# Editing a minibinder against a Bacillaceae alpha/beta fold hydrolase

The starting design is an 84-residue minibinder that lays two strands and two helices against its target, an alpha/beta fold hydrolase from Bacillaceae. Every structure and binding outcome described here is computed, not measured.

Target sequence: MGINEWIVMAHSFGGILAVNYANQYPEQTKGLILSNVTLNMYDSFAHQMKKGSEILRTEIKELSAKSISTFIEDYFSVVGKLMEINQYFNFQYVDVANKRAIDIIDEIGLNSDPDFQGFIFSSEEFFQDFTTLTNQISSPTLVIAGAYDDAVGPSHHKLFGFKNSTEVMLASAHHPYIENQSEYKNTIMNFIDSKFSK

Starting design: MEVRMDIFYQVTRRGDERHLSFVVLISFGDVRGMEPFQELPRLLSQYLVPADEPPEDAEAARMLAFFADLLEDLRERARRREAQ

In silico complex, binder last:
Amino acid sequence: MGINEWIVMAHSFGGILAVNYANQYPEQTKGLILSNVTLNMYDSFAHQMKKGSEILRTEIKELSAKSISTFIEDYFSVVGKLMEINQYFNFQYVDVANKRAIDIIDEIGLNSDPDFQGFIFSSEEFFQDFTTLTNQISSPTLVIAGAYDDAVGPSHHKLFGFKNSTEVMLASAHHPYIENQSEYKNTIMNFIDSKFSK
Amino acid sequence: MEVRMDIFYQVTRRGDERHLSFVVLISFGDVRGMEPFQELPRLLSQYLVPADEPPEDAEAARMLAFFADLLEDLRERARRREAQ
Repeated sequence: MGINEWIVMAHSFGGILAVNYANQYPEQTKGLILSNVTLNMYDSFAHQMKKGSEILRTEIKELSAKSISTFIEDYFSVVGKLMEINQYFNFQYVDVANKRAIDIIDEIGLNSDPDFQGFIFSSEEFFQDFTTLTNQISSPTLVIAGAYDDAVGPSHHKLFGFKNSTEVMLASAHHPYIENQSEYKNTIMNFIDSKFSK
Repeated sequence: MEVRMDIFYQVTRRGDERHLSFVVLISFGDVRGMEPFQELPRLLSQYLVPADEPPEDAEAARMLAFFADLLEDLRERARRREAQ
């Protein structure tokens, strides 16, 4: 019965990959779940810069005329200043205790790929406005946003134009699988159940 | 009905801040050998790593634990439907 069903779920930057796939393979995408995603990295970074500049009591310069590389340099400058005063963690977490619990575990050993991060954040390909694809996608779509998610912006999802979507706002920041597991799981399962209820 | 999850993720870190992105592919039934389904894992592997080994990152470990729990609940619901 559901042998050819393929539900694609994505978080954060992964939303760009999921939406591009769903647009290219609509017949194979039986469901799309977008959890705290960004589909326009410029909009999400601009949100962080605006909020960050308010916290730092600094003026935001005009953004619309800048190259992507200049914009990214300004973004990293704001984020760096926020980290110096311990004010960046709450863009991704509601409670610092959640971050500290993760940091203690990671102190044993942690690896990341800095070349991959530099490639993604400097690539013009990933700084396109992928919200423009959403009105072409007819696949049933669940959009999950975090009320306190300042990493992508709590209102970023309002730029989406999906034809067939359900939107759910959770009491969480960027990591609902850590900060609101019960409602996050129930939201996902209810969407999946609706696909198999006939 | 078989329920399967394939998870691809990437963790990037700057100082003590990290950014986790992931894609989860949830399939029902047998999708092996279908060309369009094979294209997505290939595409994802250009930007994300498959979750084939225990993660070295604690946030990725918490994410994977959540989806292992979700997978069990999905399988339990599938079993209940077949019994009814």

The binder's second strand pairs with a target strand, the backbones of Phe22, Val24 and Ile26 hydrogen bonding to target His11, Met9 and Ile7. Its first helix covers target Trp6, Leu17 and Tyr21. Its second helix rests on target Tyr177, Ile188 and Met189, with salt bridges to target Lys185 and Asp193.

Each design is compared with the parent sequence, meaning the best design so far. Residues belong to the binder unless labelled as the target's.

## Design 1

The edits are arginine 14 to tyrosine, phenylalanine 22 to methionine and leucine 44 to phenylalanine. The variant shows essentially unchanged predicted binding, so the parent sequence stays.

Although the pose shifts, Met22 still contacts target His11 and Tyr177, and Phe44 still meets target Leu17, suggesting that both sites accept other hydrophobic side chains. On the first strand, Tyr14 reaches beyond target Phe76 to target Val79 and Met83.

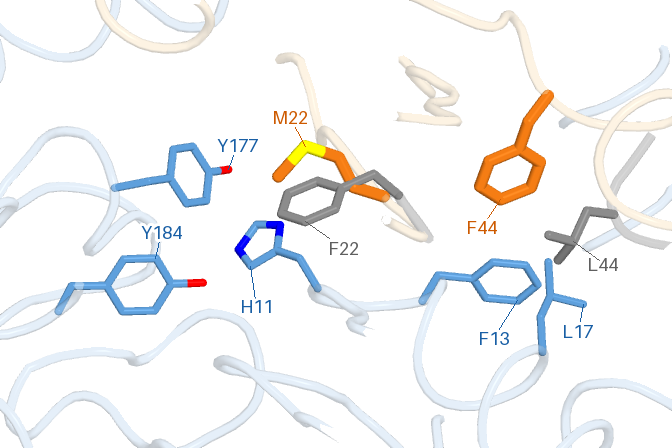
Phenylalanine 22 to methionine and leucine 44 to phenylalanine, with old side chains gray, new ones orange, and target His11, Leu17 and Tyr177 blue. Here and below, any dashes link polar atoms that lie close in one sampled model; a bond that most other predictions lack is treated as absent in the text.

## Design 2

This design changes leucine 20 to lysine, aspartate 30 to glutamate and alanine 58 to isoleucine. It is predicted to be strongly affinity-lowering and is discarded.

Lys20 trades target Tyr177 for target His175, Glu30 gains a backbone bond to target Ile3, and Ile58 loses one to target Asp106. Placing a charge where leucine lay against an aromatic ring may be costly, but that edit is not isolated.

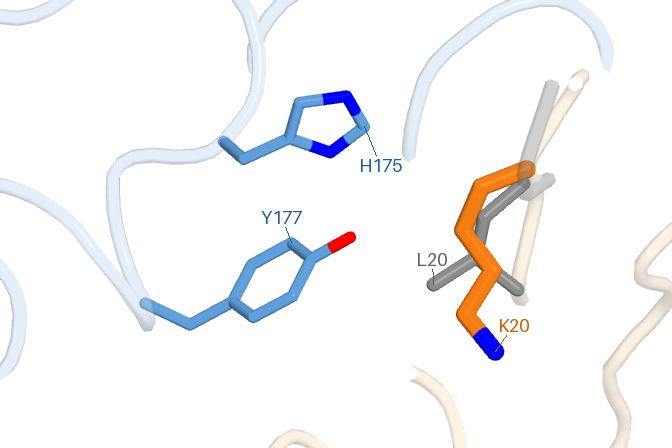
Leucine 20 to lysine, with target His175 and Tyr177.

## Design 3

Changing phenylalanine 22 to tryptophan, glutamate 56 to asparagine and arginine 81 to tyrosine probably lowers affinity, according to the model. The parent sequence stands.

The larger Trp22 adds contacts with target Met9 and Ala10, the pose shifts, and loop residue Asn56 lies free. Tyr81 gives up the salt bridge to target Asp193 to lie against target Phe196 and Ser197. The added packing may not repay the lost charge pair.

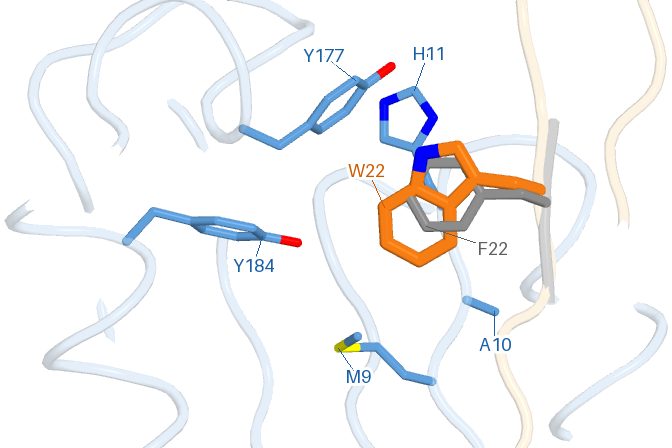
Phenylalanine 22 to tryptophan, with target Met9, Ala10, His11 and Tyr177.

## Design 4

Under the edits isoleucine 26 to threonine and arginine 81 to tyrosine, the interface is expected to become much weaker. Neither is kept.

Thr26 preserves the backbone pairing with target Ile7 but brings a hydroxyl into hydrophobic surroundings. Tyr81 again forfeits the salt bridge, and in the shifted pose Tyr47 leaves target Leu17 and Phe126. Either edit could contribute.

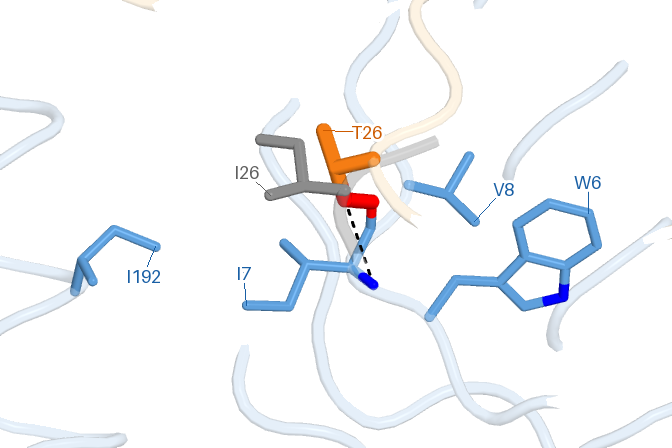
Isoleucine 26 to threonine, with target Trp6, Ile7, Val8 and Ile192.

## Design 5

Changing arginine 18 to glutamine, serine 21 to proline and glutamine 46 to asparagine seems to hurt predicted binding severely. The design is set aside.

The binder sits differently, losing the Arg18 salt bridges to target Asp103 and Asp106 and the Ser21 hydrogen bond to target Phe13. Asn46 only grazes the target. Proline, which lacks an amide hydrogen and constrains the backbone, plausibly disrupts the pairing strand.

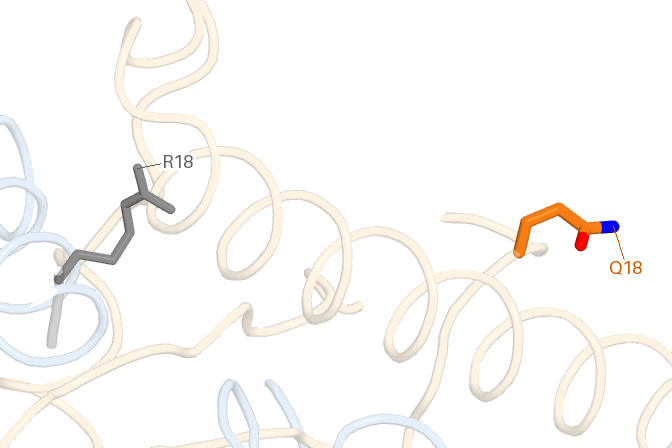
Arginine 18 to glutamine, with the old binder laid onto the new pose and no target residue near enough to draw.

## Design 6

The edits are leucine 25 to valine, leucine 48 to isoleucine and alanine 58 to arginine. The variant shows poorer predicted binding and is dropped.

As the pose shifts, Val25 keeps target Trp6 but loses target Val8, Ile48 leaves target Leu17, and Arg58 leaves target Ile105 and Asp106. A long, charged side chain may fit poorly at the start of the second helix, though all three positions lose contact.

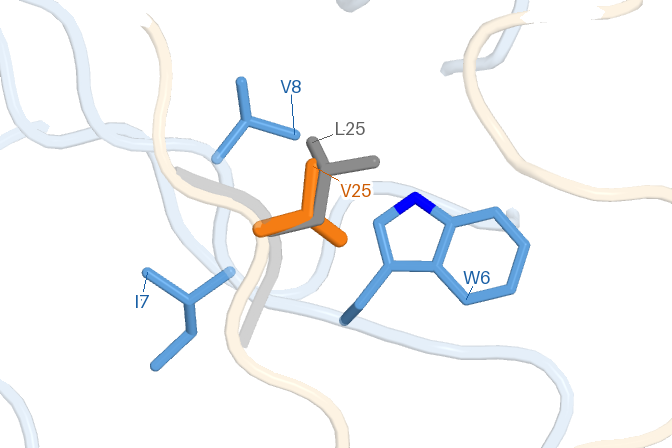
Leucine 25 to valine, with target Trp6, Ile7 and Val8.

## Design 7

The combination of valine 24 to aspartate and phenylalanine 66 to tyrosine is computed to be strongly affinity-lowering. The parent sequence remains.

No reliable pose emerges, so any explanation rests on the old contacts. Aspartate would put a charge in the paired strand opposite target Met9. Tyrosine would add a hydroxyl where Phe66 nestles among target Tyr177, Tyr184 and Ile188.

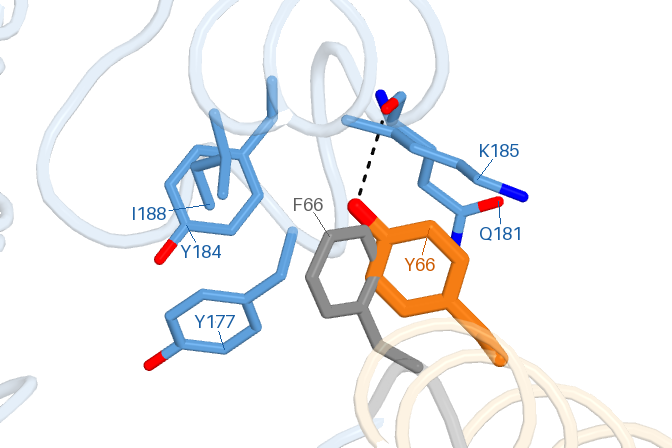
Phenylalanine 66 to tyrosine, with target Tyr177, Gln181, Tyr184, Lys185 and Ile188.

## Design 8

Per the model, changing valine 23 to isoleucine, alanine 58 to valine and leucine 74 to tyrosine probably does not alter affinity. The edits are not adopted.

Ile23 extends from target Gly14 to target Ala10 and Leu17, and Tyr74 adds hydrogen bonds to target Met189 and Asp193. Arg77 loses packing on that same pair, perhaps cancelling the gain. Val58 loses the backbone bond to target Asp106, so that loss alone is unlikely to explain design 2.

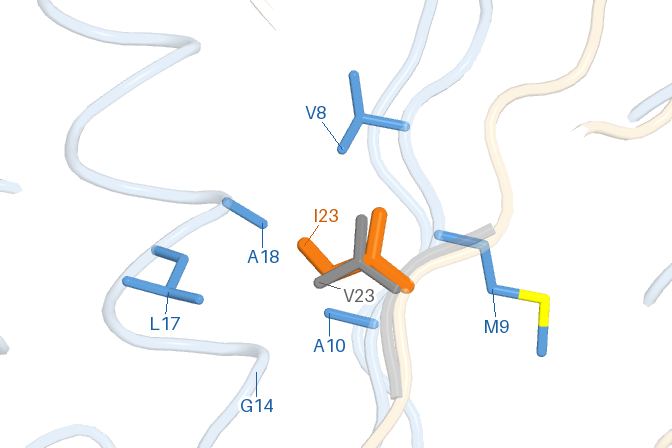
Valine 23 to isoleucine, with target Ala10, Gly14 and Leu17.

## Design 9

Under the edits phenylalanine 22 to glutamate, phenylalanine 37 to methionine and glutamate 39 to arginine, the modelled interface becomes far weaker. The design is discarded.

The binder adopts another pose, with Glu22 and Arg39 disengaged and Met37 moved from target Trp6 and Gln28 to target Leu17 and Tyr21. Since methionine is tolerated at position 22, a carboxylate in this hydrophobic site is a plausible cause.

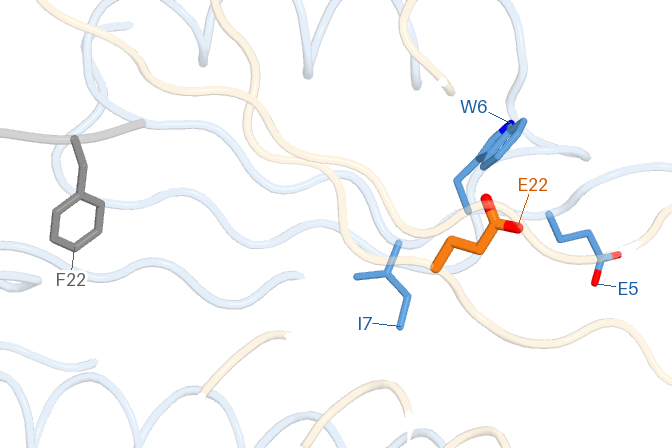
Phenylalanine 22 to glutamate, with the old binder laid onto the new pose beside target Glu5, Trp6 and Ile7.

## Design 10

Changing isoleucine 26 to valine and arginine 62 to asparagine seems binding-neutral in the prediction. The parent sequence stays.

Val26 still pairs with target Ile7, and Asn62 still meets target Ile178. Valine and threonine have similar shapes, so any harm from Thr26 in design 4 more likely reflects polarity than size.

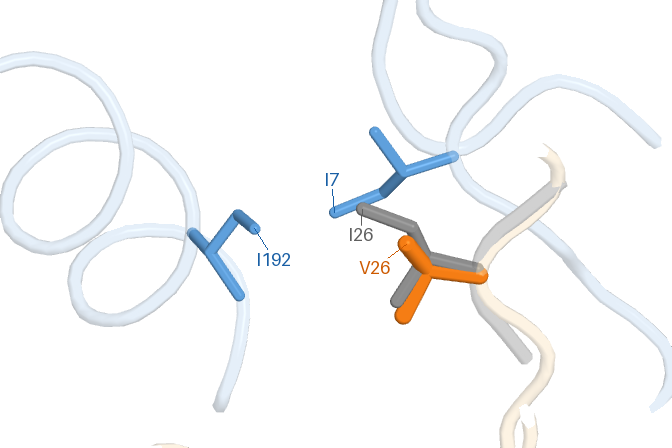
Isoleucine 26 to valine, with target Ile7 and Ile192.

## Design 11

The edits are glutamate 17 to serine, aspartate 57 to valine and arginine 81 to glutamate. The variant shows poorer computed binding and is not kept.

Val57 removes a negative charge near target Asp106 and touches target Ile104. However, Ser17 loses the salt bridge to target Lys99, and Glu81 loses the one to target Asp193. These losses may outweigh the relieved repulsion.

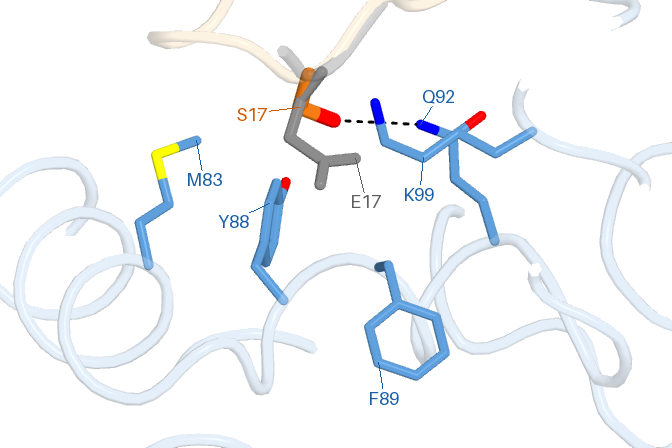
Glutamate 17 to serine, with target Met83, Tyr88, Gln92 and Lys99.

## Design 12

This design changes phenylalanine 28 to leucine, proline 36 to leucine and phenylalanine 67 to asparagine. It is predicted to be sharply affinity-lowering and is dropped.

The original residues contact target Phe196, Gln28 and Met9, respectively. Removing two aromatic rings could weaken both the interface and the binder's own core, but the new placement is too uncertain to tell.

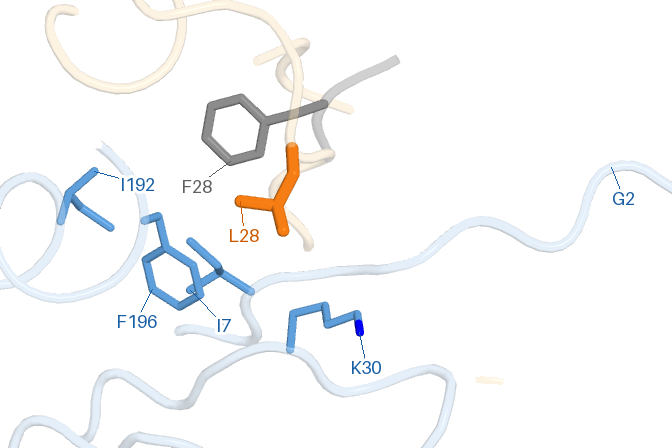
Phenylalanine 28 to leucine, with target Ile7, Ile192 and Phe196.

## Design 13

According to the model, changing aspartate 73 to glutamine and arginine 77 to methionine probably leaves affinity unaltered. The parent sequence stands.

Both second-helix positions keep their packing, including on target Met189, while losing their salt bridges to target Lys185 and Asp193. Covering the surface appears to matter more here than pairing charges.

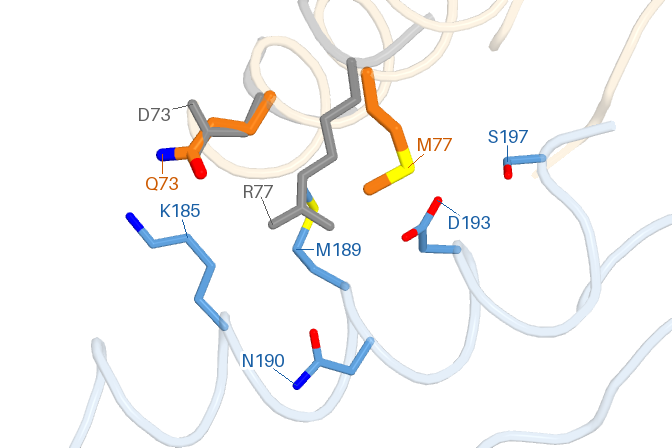
Aspartate 73 to glutamine and arginine 77 to methionine, with target Lys185, Met189 and Asp193.

## Design 14

Under the edits valine 24 to tyrosine, serine 27 to lysine and valine 31 to tyrosine, the interface is expected to weaken greatly. None is carried forward.

The binder cannot be placed with confidence. In the parent sequence, Val24 pairs with target Met9, while Ser27 and Val31 lie against target Trp6. All three replacements are larger, so crowding is a reasonable inference.

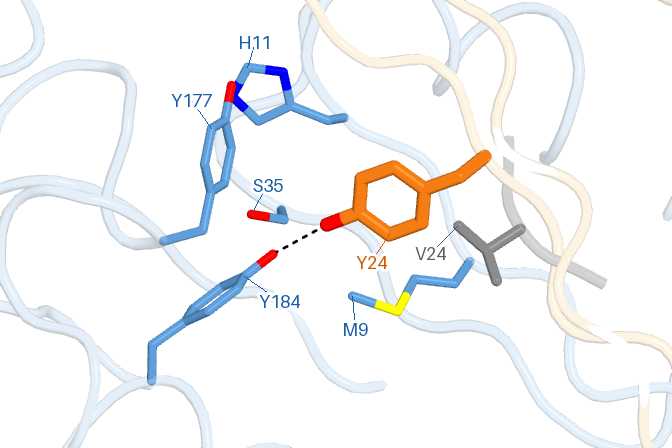
Valine 24 to tyrosine, with target Met9, His11, Tyr177 and Tyr184.

## Design 15

Changing glutamate 17 to aspartate and leucine 20 to isoleucine seems neutral for predicted binding. The parent sequence is retained.

The shorter Asp17 loses target Met83 but preserves the salt bridge to target Lys99, suggesting that charge matters more than length. Ile20 keeps its backbone bond to target His11 and, like Lys20, loses target Tyr177. That contact therefore appears dispensable.

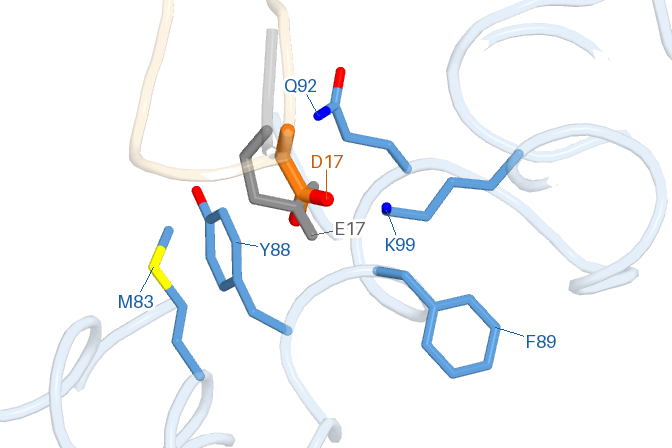
Glutamate 17 to aspartate, with target Met83, Tyr88 and Lys99.

## Design 16

The edits are arginine 18 to glutamate and phenylalanine 37 to histidine. The variant shows about the same modelled binding, so the parent sequence stays.

Glu18 keeps the backbone bond to target Gln92 but exchanges its salt bridges for a like charge near target Asp106. His37 leaves target Trp6 and hydrogen bonds to target Tyr21. Either the new contacts compensate or those bridges contribute little, which would further implicate proline in design 5.

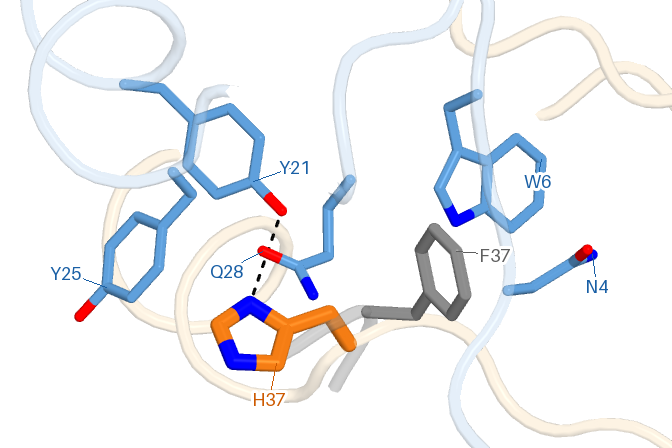
Phenylalanine 37 to histidine, with target Trp6, Tyr21, Tyr25 and Gln28.

## Design 17

The combination of arginine 14 to leucine and phenylalanine 37 to tyrosine is predicted to be affinity-enhancing. It becomes the parent sequence.

Where Arg14 meets only target Phe76, Leu14 also contacts target Tyr75, Val79, Met83 and Tyr88, a patch suited to a nonpolar side chain. Tyr37 retains target Trp6 and Gln28 and adds a hydrogen bond to the backbone of target Asn4. Neither edit is isolated, and Tyr14 reaches much of the same patch in design 1 without a net gain.

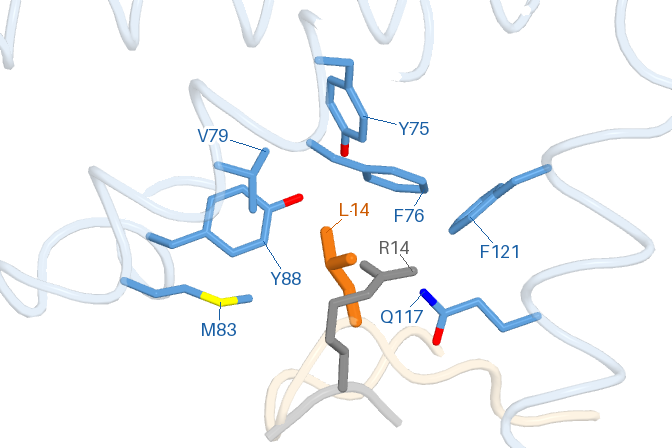
Arginine 14 to leucine, with target Tyr75, Phe76, Val79, Met83 and Tyr88.

## Design 18

Per the model, changing threonine 12 to aspartate, leucine 25 to alanine and glutamate 56 to aspartate probably boosts affinity over the new parent sequence. All three edits are kept.

Asp12 gives up packing on target Phe116 and Gln117, and Ala25 withdraws from target Trp6 and Val8. Position 56, previously free, now meets target Ser112. Elsewhere, Met34 settles against target Trp6 and Arg18 bridges to target Asp103. These adjustments may help, but the contacts do not clearly explain the gain.

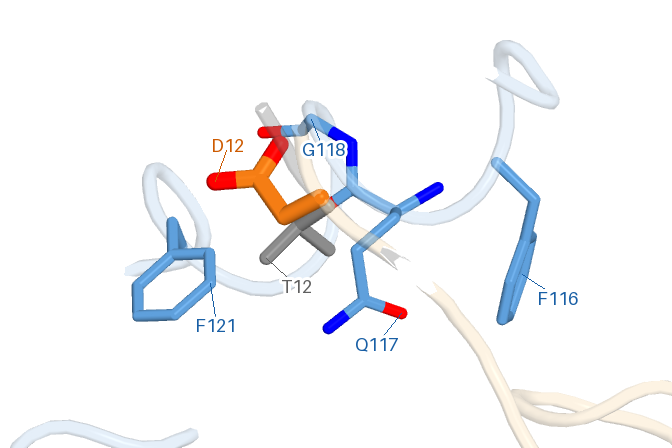
Threonine 12 to aspartate, with target Phe116, Gln117, Gly118 and Phe121.

## The resulting binder

Design 18 has the best predicted binding overall and a confidently modelled interface. It differs from the start by Asp12, Leu14, Ala25, Tyr37 and Asp56.

Final sequence: MEVRMDIFYQVDRLGDERHLSFVVAISFGDVRGMEPYQELPRLLSQYLVPADEPPDDAEAARMLAFFADLLEDLRERARRREAQ

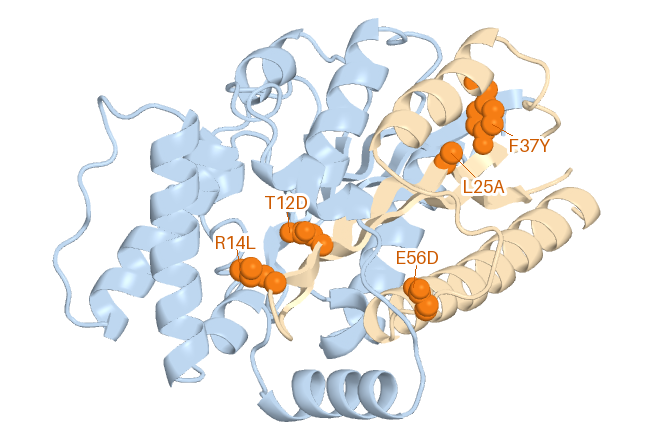
The final complex, with the target pale blue, the binder pale orange and side chains that differ from the start as orange spheres.

## What the target wants from a binder

The predictions favor an intact strand paired with target Ile7, Met9 and His11, with phenylalanine or methionine at binder position 22, valine at 24, and isoleucine or valine at 26. Around it, they favor keeping aromatic Phe28, Phe66 and Phe67 and a small nonpolar residue at 58. Leu14 on the patch around target Phe76 and Tyr37 against target Trp6 are favored as a pair.

Among charges, the predictions support an acidic residue at 17 for target Lys99 and arginine at 81 for target Asp193. The salt bridges from positions 18, 73 and 77 appear replaceable.

They disfavor designs with charge at 20, 22 or 24, proline at 21, bulk at 24, or a polar residue at 26 or 67. Because every edit is tested alongside others, each preference remains an inference.